Mutating a minibinder against an ATP-binding cassette domain

The target is an ATP-binding cassette domain-containing protein from Actinomycetes.

Target sequence: MSGAVEPLNCRAGRHVSLILRDIWYRYPRSDRPLLQGVELEVPTGASVAVMAPSGVGKSTLLSIAGLLIKPDRGTVQIDGKDVGPKDGKRLLGDRVSWVLQSVNLLPHRTVLDNTILPSRAHGSSLDSSRATATMLLTQLGLSHRLTSLARTLSGGEAQRAGVARALVTSPSVLIADEPTANLDRDTAQEVATALLSAAQNTSVLLATHDPMIAEMADTVVHLAPARGD

Starting binder sequence: LEYARRRLARAFRDFRRFRRRFRRSSDDDDEDEKEELFDALIKAKIQLVFAVRDLYLEVAADNDDDDSSDREFVERQERRAERLFDAF

Structure prediction before any mutation:
């Protein structure tokens, strides 16, 4: 009997994946390649960590996957459809969310107010937005900080709030660019654990230089330099 | 809105700075230096994209604000950023 079983997801109806096929990218106005035939899949609910030396194109790869840069060759698929930067205005903040190394919470707003912004901008009611955000913030260990101003958060608390904000729209894809790089080791592990636990229904593509963080993902991909100099 | 606008101004300055530095790098420069400049430029682009997005989110989320001038300002900043990226 084959062991391949696809679970039926009756609640959300989502079978989300992120697929990068044959991705090539050259430095602007140059013959120098940066990415050469990169293949990557992130199944729905799975996480992939990308490790690479500095300058090898991690941020470029994430930008292609996150619809900020068009590759020279290859395709990006989200939810089974070919997509590109032209789709980015429609998809960013809805189906594709980002968590950045520097958390840019609005310091004068509460944690809850920061977290609801994407769903409110998308047109969700205040009550619905606050309910979803409260659930996410509770999952991320911030139920005691809902009414605190963002500027009073520790670095780890700020990153967890940023994760809640990225997830409030129930995105198909979460791009996380060095989300724990500014945190001490124990805090980094706690934030990464919380991120991956809260994003279990989302395809997560995470870039990190830290092997401890990378090993927490379902799969680790090592991005090699395009040329062997 | 003041914080978001200030962040946006910094993001524009940073992107222009790194684009200029990358464009001025010569073919004879250290390969590692050119790679670092490009990485910095991509990171500056990401920061500018999200500075514009964060401003959009704040303007869009304010249900009290039916002021079309704020929305027009955001749209102008978006077009301004796109023009800079096209010259990239």
């Amino acid at each position: 009997m084959s062991g391949a079983v696809e679970p039926l997801n009756c609640r959300a109806g989502r079978h989300v994946s992120l697929i990068l096929r044959d991705i090539w990218y050259r430095y602007p106005r140059s013959d120098r390649p940066l990415l050469q035939g990169v293949e990557l899949e992130v199944p729905t609910g799975a996480s992939v960590a990308v490790m690479a030396p500095s300058g090898v194109g991690k941020s470029t790869l994430l930008s292609i996957a996150g619809l900020l840069i068009k590759p020279d060759r290859g395709t990006v698929q989200i939810d089974g459809k070919d997509v590109g930067p032209k789709d980015g205005k429609r998809l960013l903040g809805d189906r594709v969310s980002w968590v950045l190394q520097s958390v840019n919470l609005l310091p004068h707003r509460t944690v809850l107010d920061n977290t609801i912004l994407p769903s409110r901008a998308h047109g969700s009611s205040l009550d619905s937005s606050r309910a979803t955000a409260t659930m996410l913030l509770t999952q991320l260990g911030l139920s005691h900080r809902l009414t605190s101003l963002a500027r009073t958060l520790s670095g780890g608390e700020a990153q967890r709030a940023g994760v809640a904000r990225a997830l409030v729209t129930s995105p198909s894809v979460l791009i996380a660019d060095e989300p724990t790089a500014n945190l001490d080791r124990d805090t980094a592990q706690e934030v990464a654990t919380a991120l991956l636990s809260a994003a279990q229904n989302t395809s997560v593509l995470l870039a990190t230089h830290d092997p401890m963080i990378a090993e927490m993902a379902d799969t680790v991909v090592h991005l090699a330099p395009a040329r062997g100099d | 809105l003041e914080y978001a606008r200030r962040r946006l101004a910094r993001a524009f300055r940073d992107f222009r700075r790194f684009r200029r530095r990358f464009r001025r790098s010569s073919d004879d420069d250290d390969e590692d230096e050119k790679e670092e400049l490009f990485d910095a430029l991509i990171k500056a682009k990401i920061q500018l994209v999200f500075a514009v997005r964060d401003l959009y989110l704040e303007v869009a989320a304010d249900n009290d604000d039916d002021d079309s001038s704020d929305r027009e300002f955001v749209e102008r900043q978006e077009r301004r950023a796109e023009r800079l990226f096209d010259a990239f």

All structures and effects on binding described here are computer predictions, not laboratory measurements.

1. Problem: What does F38Y+F88V, in the binder's second helix and tail, do to the starting design?
Solution: Predicted affinity is about the same, so the start remains the running best. Tyr38 keeps the ring's packing on target Tyr25, Tyr27, Pro28 and Leu34, and its hydroxyl adds a hydrogen bond to Tyr25. The smaller Val88 only grazes target Pro28, so a gain and a loss may cancel.

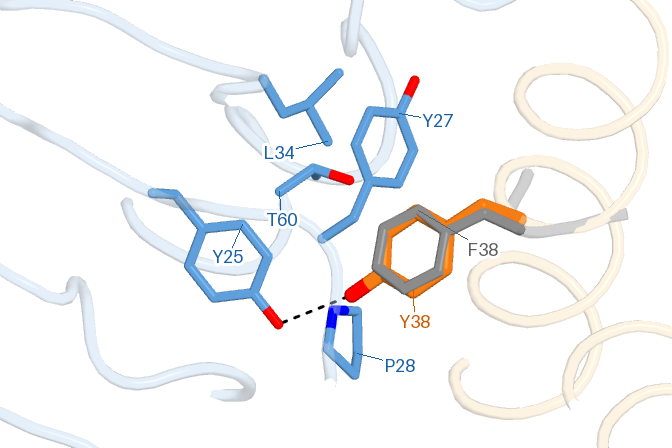
F38Y beside target Tyr25, Tyr27, Pro28 and Leu34, with the old side chain gray, the new one orange and target residues blue. Here and below, any dashes link polar atoms that lie close in one sampled model; some don't hold up in repeat predictions, and the text doesn't count them.

2. Problem: How does V49A+E58T+E78Q, across the binder's second and third helices, fare?
Solution: It is predicted to weaken binding. Binder Glu58 and Glu78 form salt bridges with target Arg109 and Lys89, which their neutral replacements cannot do, and Thr58 also loses most of the packing on target Leu106. These losses probably matter more than position 49, which hardly reaches target Leu68 either way.

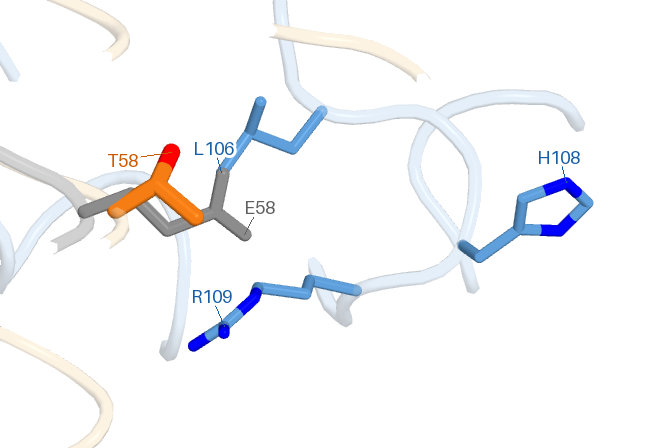
E58T beside target Leu106, His108 and Arg109.

3. Problem: What follows from F50W+E78K in those same two helices?
Solution: The modelled interface deteriorates. Trp50 rests on target Trp98 and Leu100 just as phenylalanine does, finding no new partner for its bulk. Lys78 replaces the salt bridge to target Lys89 with a second positive charge, a plausible cause of the decline.

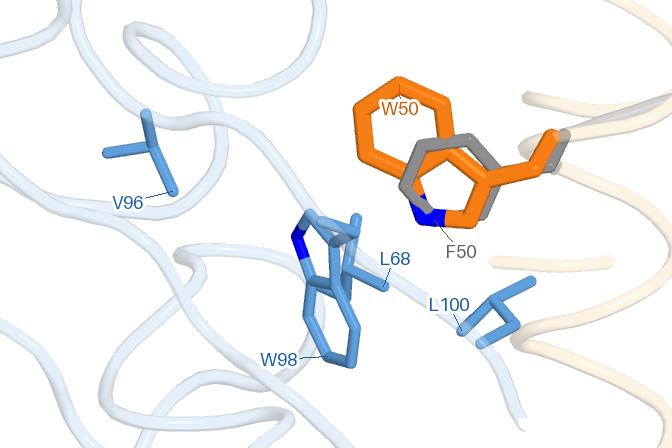
F50W beside target Leu68, Trp98 and Leu100.

4. Problem: What is the effect of R7Q+I46M, in the binder's first and second helices?
Solution: Predicted affinity is lower. Gln7 gives up the arginine's packing on target Asn104. Met46 keeps target Trp98 but trades Leu100 for Leu68 and Asp177. A flexible chain may fill this greasy site less snugly than branched isoleucine, though either mutation could be responsible.

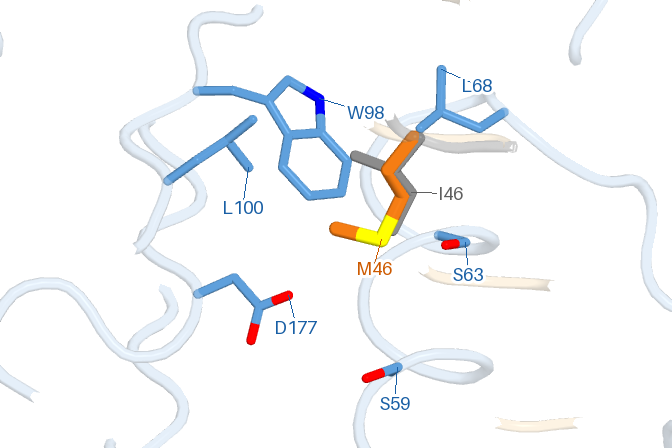
I46M beside target Leu68, Trp98, Leu100 and Asp177.

5. Problem: How does the binder respond when Y3L+F38M replaces a ring in each of its first two helices?
Solution: The modelled interaction gets weaker. Leu3 holds target Pro107 but loses Leu106, and Met38 keeps only Tyr27 among the target residues around the old ring. Broad, flat side chains seem to cover these surfaces better.

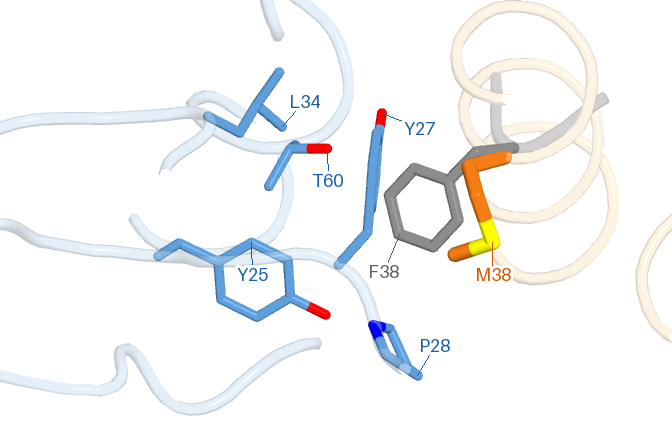
F38M beside target Tyr25, Tyr27, Pro28 and Leu34.

6. Problem: What comes of F50L+R53I+D54E, clustered on the binder's second helix?
Solution: The trio is predicted to impair binding. Leu50 still sits on target Trp98 and Leu100, while Ile53 swaps a hydrogen bond to the backbone of target Leu92 for packing on that residue. Glu54 even gains a salt bridge with target Arg165, so the contacts offer no clear explanation.

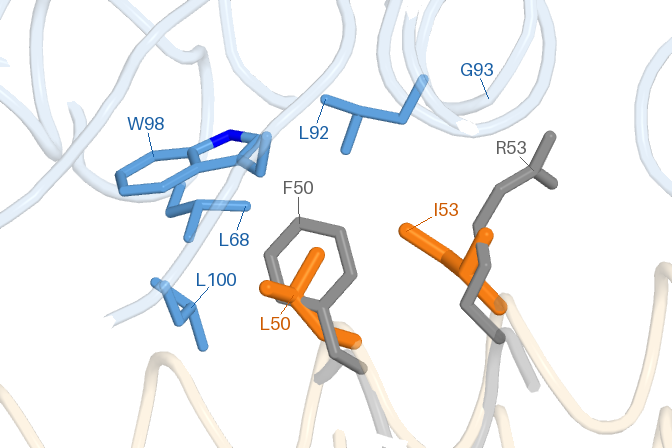
F50L and R53I beside target Leu92, Gly93, Trp98 and Leu100.

7. Problem: What happens with F38I+I42S+N63Q, in the binder's second helix and the loop after it?
Solution: Predicted affinity falls. Ile38 loses target Tyr25 and Pro28. Ser42 hydrogen-bonds to target Tyr27 and Thr60 but abandons the isoleucine's packing on Ser59 and Ile69, and the polar gains apparently do not repay the lost nonpolar contact. Binder position 63 is peripheral in both forms.

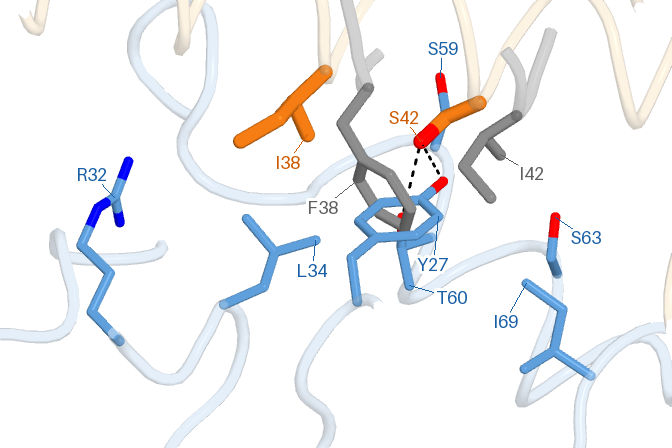
F38I and I42S beside target Tyr27, Leu34, Ser59, Thr60 and Ile69.

8. Problem: Where does F50N+E58P, both in the binder's second helix, leave the design?
Solution: The modelled interface deteriorates sharply. No reliable bound arrangement emerges, so new contacts cannot be read. Polar asparagine probably suits target Trp98 and Leu100 poorly, and proline, which cannot pair with target Arg109, may also distort the helix.

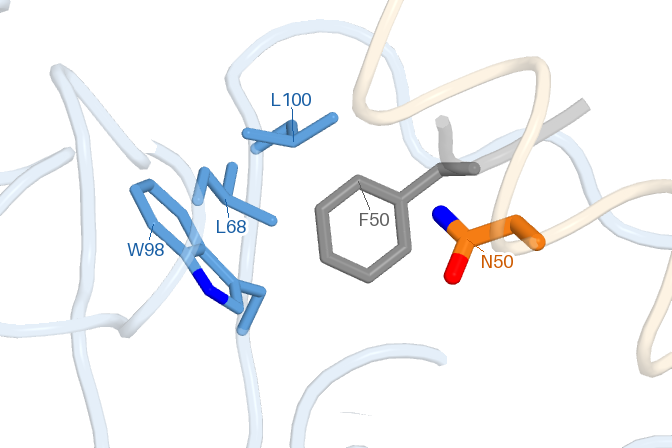
F50N with target Leu68, Trp98 and Leu100.

9. Problem: What does D39E+R53Y, along the binder's second helix, do?
Solution: It is predicted to improve binding, and both mutations enter the running best. Asp39 merely brushes target Ser59, whereas Glu39, one carbon longer, hydrogen-bonds to the backbone of target Lys58, Ser59 and Thr60 and to the Thr60 side chain. These residues begin a helix, where free backbone NH groups welcome a negative charge. Tyr53 trades the arginine's hydrogen bond for packing on target Leu92, which binder Phe50 now touches too. Either mutation may contribute.

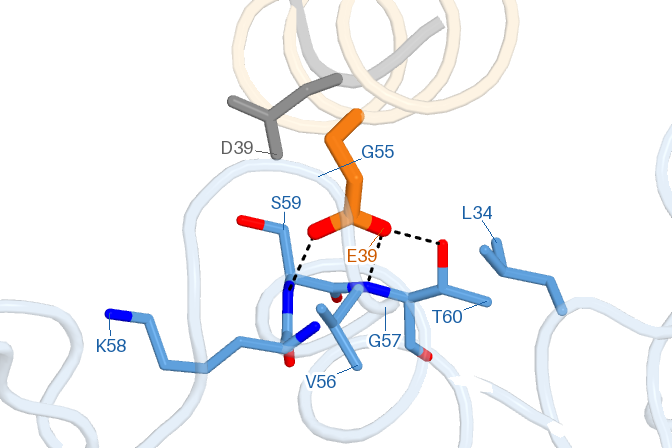
D39E beside target Gly55, Gly57, Lys58, Ser59 and Thr60.

10. Problem: How does F38Y+D62L+D86A, in the second and third helices, compare with the new running best?
Solution: The modelled interaction is about as strong, and the mutations are not kept. Tyr38 again hydrogen-bonds to target Tyr25, but binder positions 62 and 58 both lose salt bridges with target Arg109, perhaps offsetting that bond. Position 86 has no lasting contact before or after.

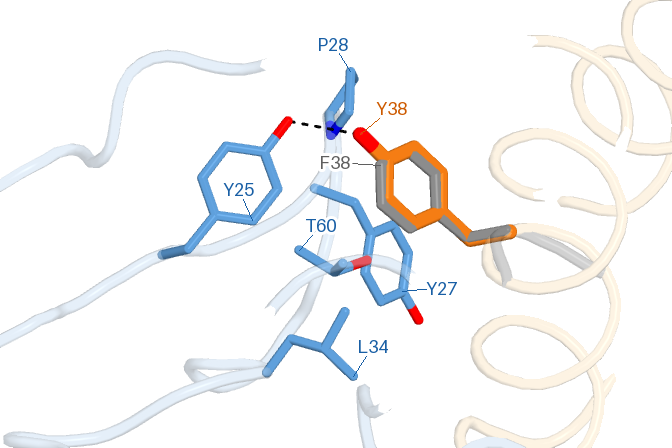
F38Y beside target Tyr25, Tyr27, Pro28 and Leu34.

11. Problem: What results from Y3Q+L57A, in the binder's first and second helices?
Solution: Predicted affinity is much lower. Gln3 actually adds contacts, including a hydrogen bond to the backbone of target His108. However, the short Ala57 loses target Pro118, and binder Phe50 and Tyr53 come off target Leu92. This thinning of hydrophobic packing is the likelier cause.

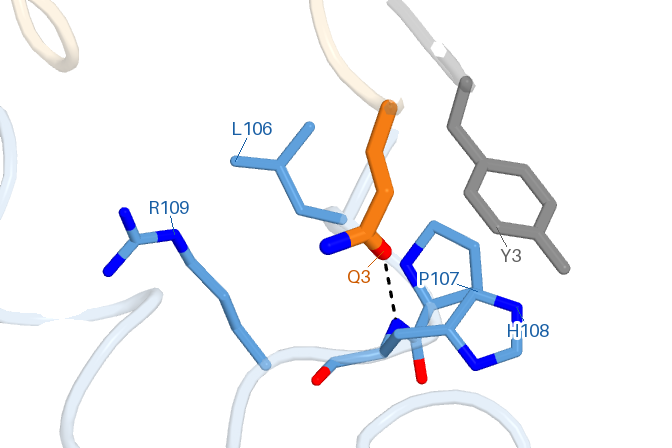
Y3Q beside target Leu106, Pro107 and His108.

12. Problem: What if R7L+K45E replaces a positive residue in each of those helices?
Solution: The modelled interaction gets far weaker. Leu7 still lies against target Asn104, but Glu45 loses the lysine's hydrogen bond to the backbone of target Leu68, and binder Ile42 leaves target Ile69. A backbone carbonyl suits a donor such as lysine and would probably repel a carboxylate.

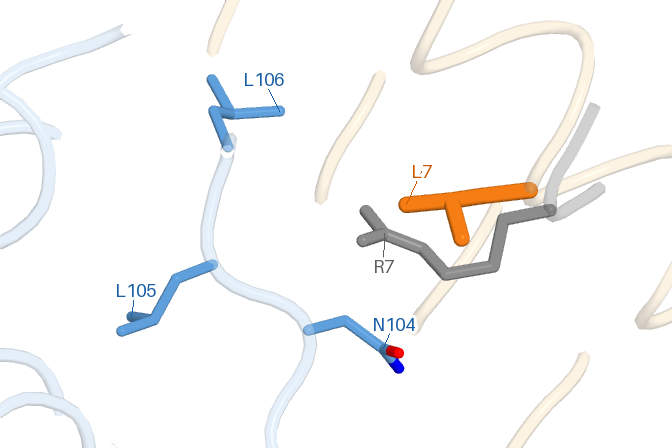
R7L beside target Asn104, Leu105 and Leu106.

13. Problem: How does F22L+E35Y+A61W, spread over the binder's first two helices, turn out?
Solution: It is predicted to weaken binding. Tyr35 exchanges a salt bridge with target Arg32 for hydrogen bonds to Ser30 and Arg32, and Trp61 spreads from target Leu117 onto Ile116, Arg120 and their neighbours. Yet Leu22 leaves target Tyr27, and binder Phe38 loses target Tyr25 and Leu34, which may outweigh the additions.

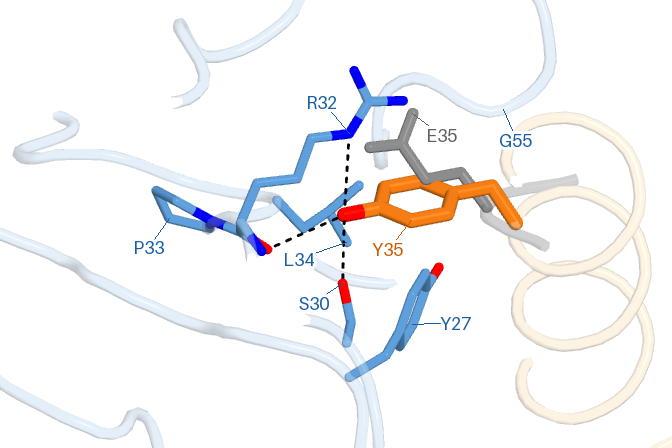
E35Y beside target Tyr27, Ser30, Arg32 and Leu34.

14. Problem: What does R7H+K45H do at the positions mutated in step 12?
Solution: Predicted affinity hardly changes, and the running best stands. His7 keeps the contact with target Asn104, while His45 packs on target Leu68 in place of the hydrogen bond. That bond thus appears dispensable, suggesting that step 12 suffers from the acid at 45 or the leucine at 7.

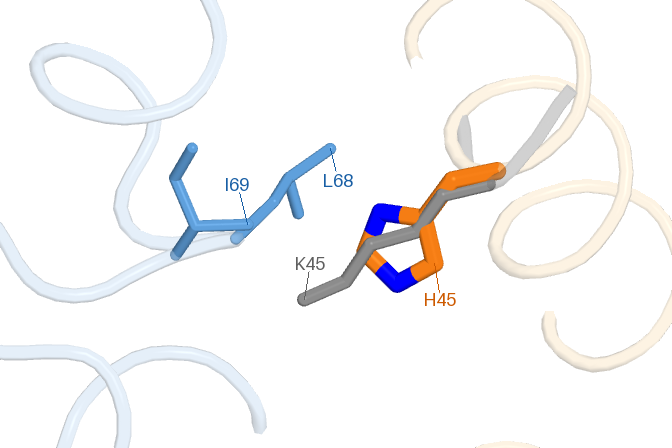
K45H beside target Leu68 and Ile69.

15. Problem: What is the outcome of F22L+E58Q, in the binder's first and second helices?
Solution: The pair is predicted to impair binding. Gln58 keeps target Leu106 but lacks the charge for a salt bridge with Arg109. As in step 13, Leu22 leaves target Tyr27 and binder Phe38 loses target Tyr25 and Leu34, hinting that the ring at 22 helps seat its neighbour.

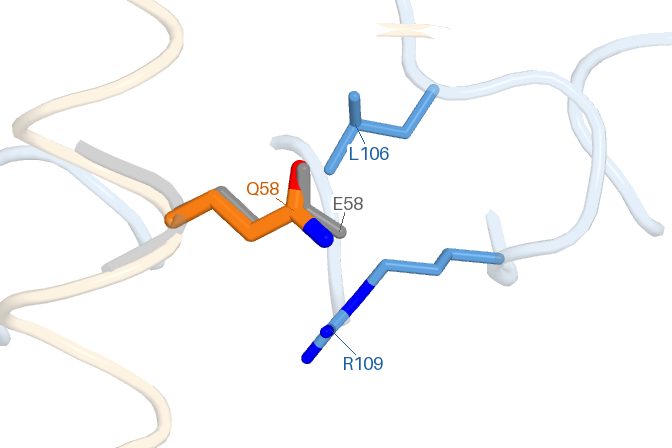
E58Q beside target Leu106 and Arg109.

16. Problem: How does the design fare with E31R+E39V+A61M, along the second helix?
Solution: Predicted affinity drops steeply. Val39 forfeits the whole hydrogen-bond network with target Lys58, Ser59 and Thr60. Arg31 loses the glutamate's bonds to target Tyr27 and Asp31 and brings a positive charge near target Arg32. Both changes are plausible causes, and Met61's added contact with target Ile116 does not compensate.

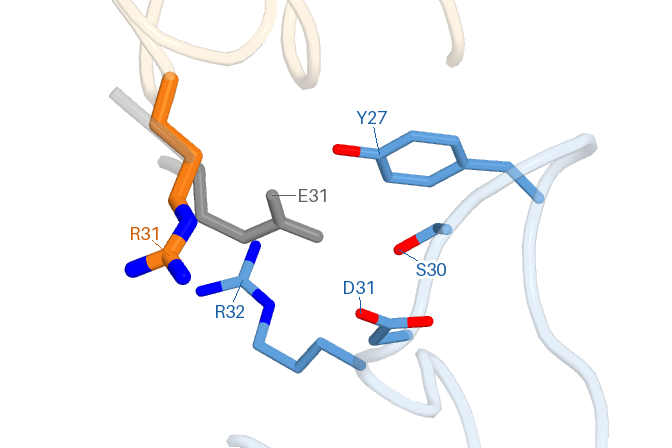
E31R beside target Tyr27, Asp31 and Arg32.

17. Problem: What does E35A+F38Y+F50L, on the same helix, bring?
Solution: The modelled interface improves, and all three mutations join the running best. Ala35 gives up the salt bridge with target Arg32 but packs on Tyr27 and Gly55, perhaps letting the helix settle closer. Tyr38 hydrogen-bonds to target Tyr25, and Leu50 retains target Leu92, Trp98 and Leu100. Binder Glu58 loses its salt bridge with target Arg109, so that pairing seems optional. F38Y and F50L both appear in earlier steps without a gain, and the credit belongs to the combination.

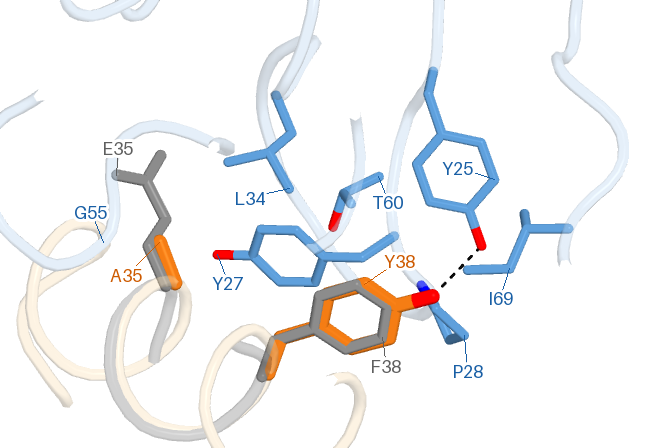
F38Y and E35A beside target Tyr25, Tyr27, Pro28, Leu34 and Gly55.

18. Problem: What follows from F22W+A35K+Y38K, in the binder's first two helices?
Solution: It is predicted to weaken binding greatly. Lys38 gains a hydrogen bond to target Ser30 but loses Tyr25, Pro28 and Leu34. Lys35 scarcely meets target Gly55, and Trp22 moves off target Tyr27 and Pro28 onto Arg29. The aromatic cluster largely comes apart, and the added positive charges probably sit poorly near this arginine-bearing target loop.

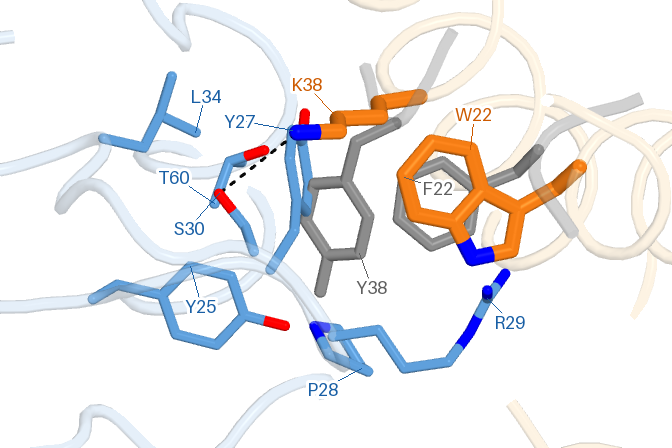
Y38K and F22W beside target Tyr25, Tyr27, Pro28, Arg29 and Ser30.

The best design overall comes from step 17. It carries E35A+F38Y+D39E+F50L+R53Y and has a confidently modelled interface and higher predicted affinity than the start.

Final binder sequence: LEYARRRLARAFRDFRRFRRRFRRSSDDDDEDEKAELYEALIKAKIQLVLAVYDLYLEVAADNDDDDSSDREFVERQERRAERLFDAF

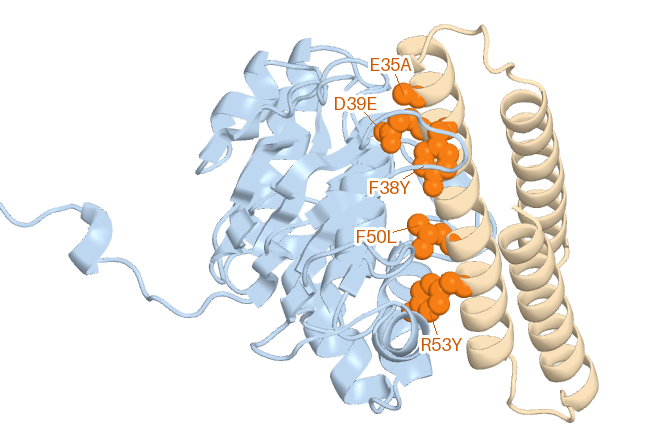
The final complex, with the target pale blue, the binder pale orange and side chains that differ from the start as orange spheres.

The predictions favor a binder whose second helix carries most of the interface, although mutations made in groups leave individual roles inferred. They favor glutamate at binder position 39, reaching the backbone of target Lys58 to Thr60, and tyrosine or phenylalanine at 38, supported by Phe22, against target Tyr25, Tyr27 and Pro28. A small residue fits at 35. Hydrophobic packing should continue through binder Ile42, Ile46, leucine or phenylalanine at 50, Tyr53 and Leu57, covering target Ile69, Leu68, Trp98, Leu100, Leu92, Leu117 and Pro118. Lysine or histidine suits 45, and acids at 31 and 78 sit well near target Arg32 and Lys89.

The predictions disfavor losing the ring at 38, placing small or polar residues along the hydrophobic stripe, putting proline in the helix, and reversing the charge at 31, 45 or 78. Extra contacts at the edges do not appear to repay damage to this core.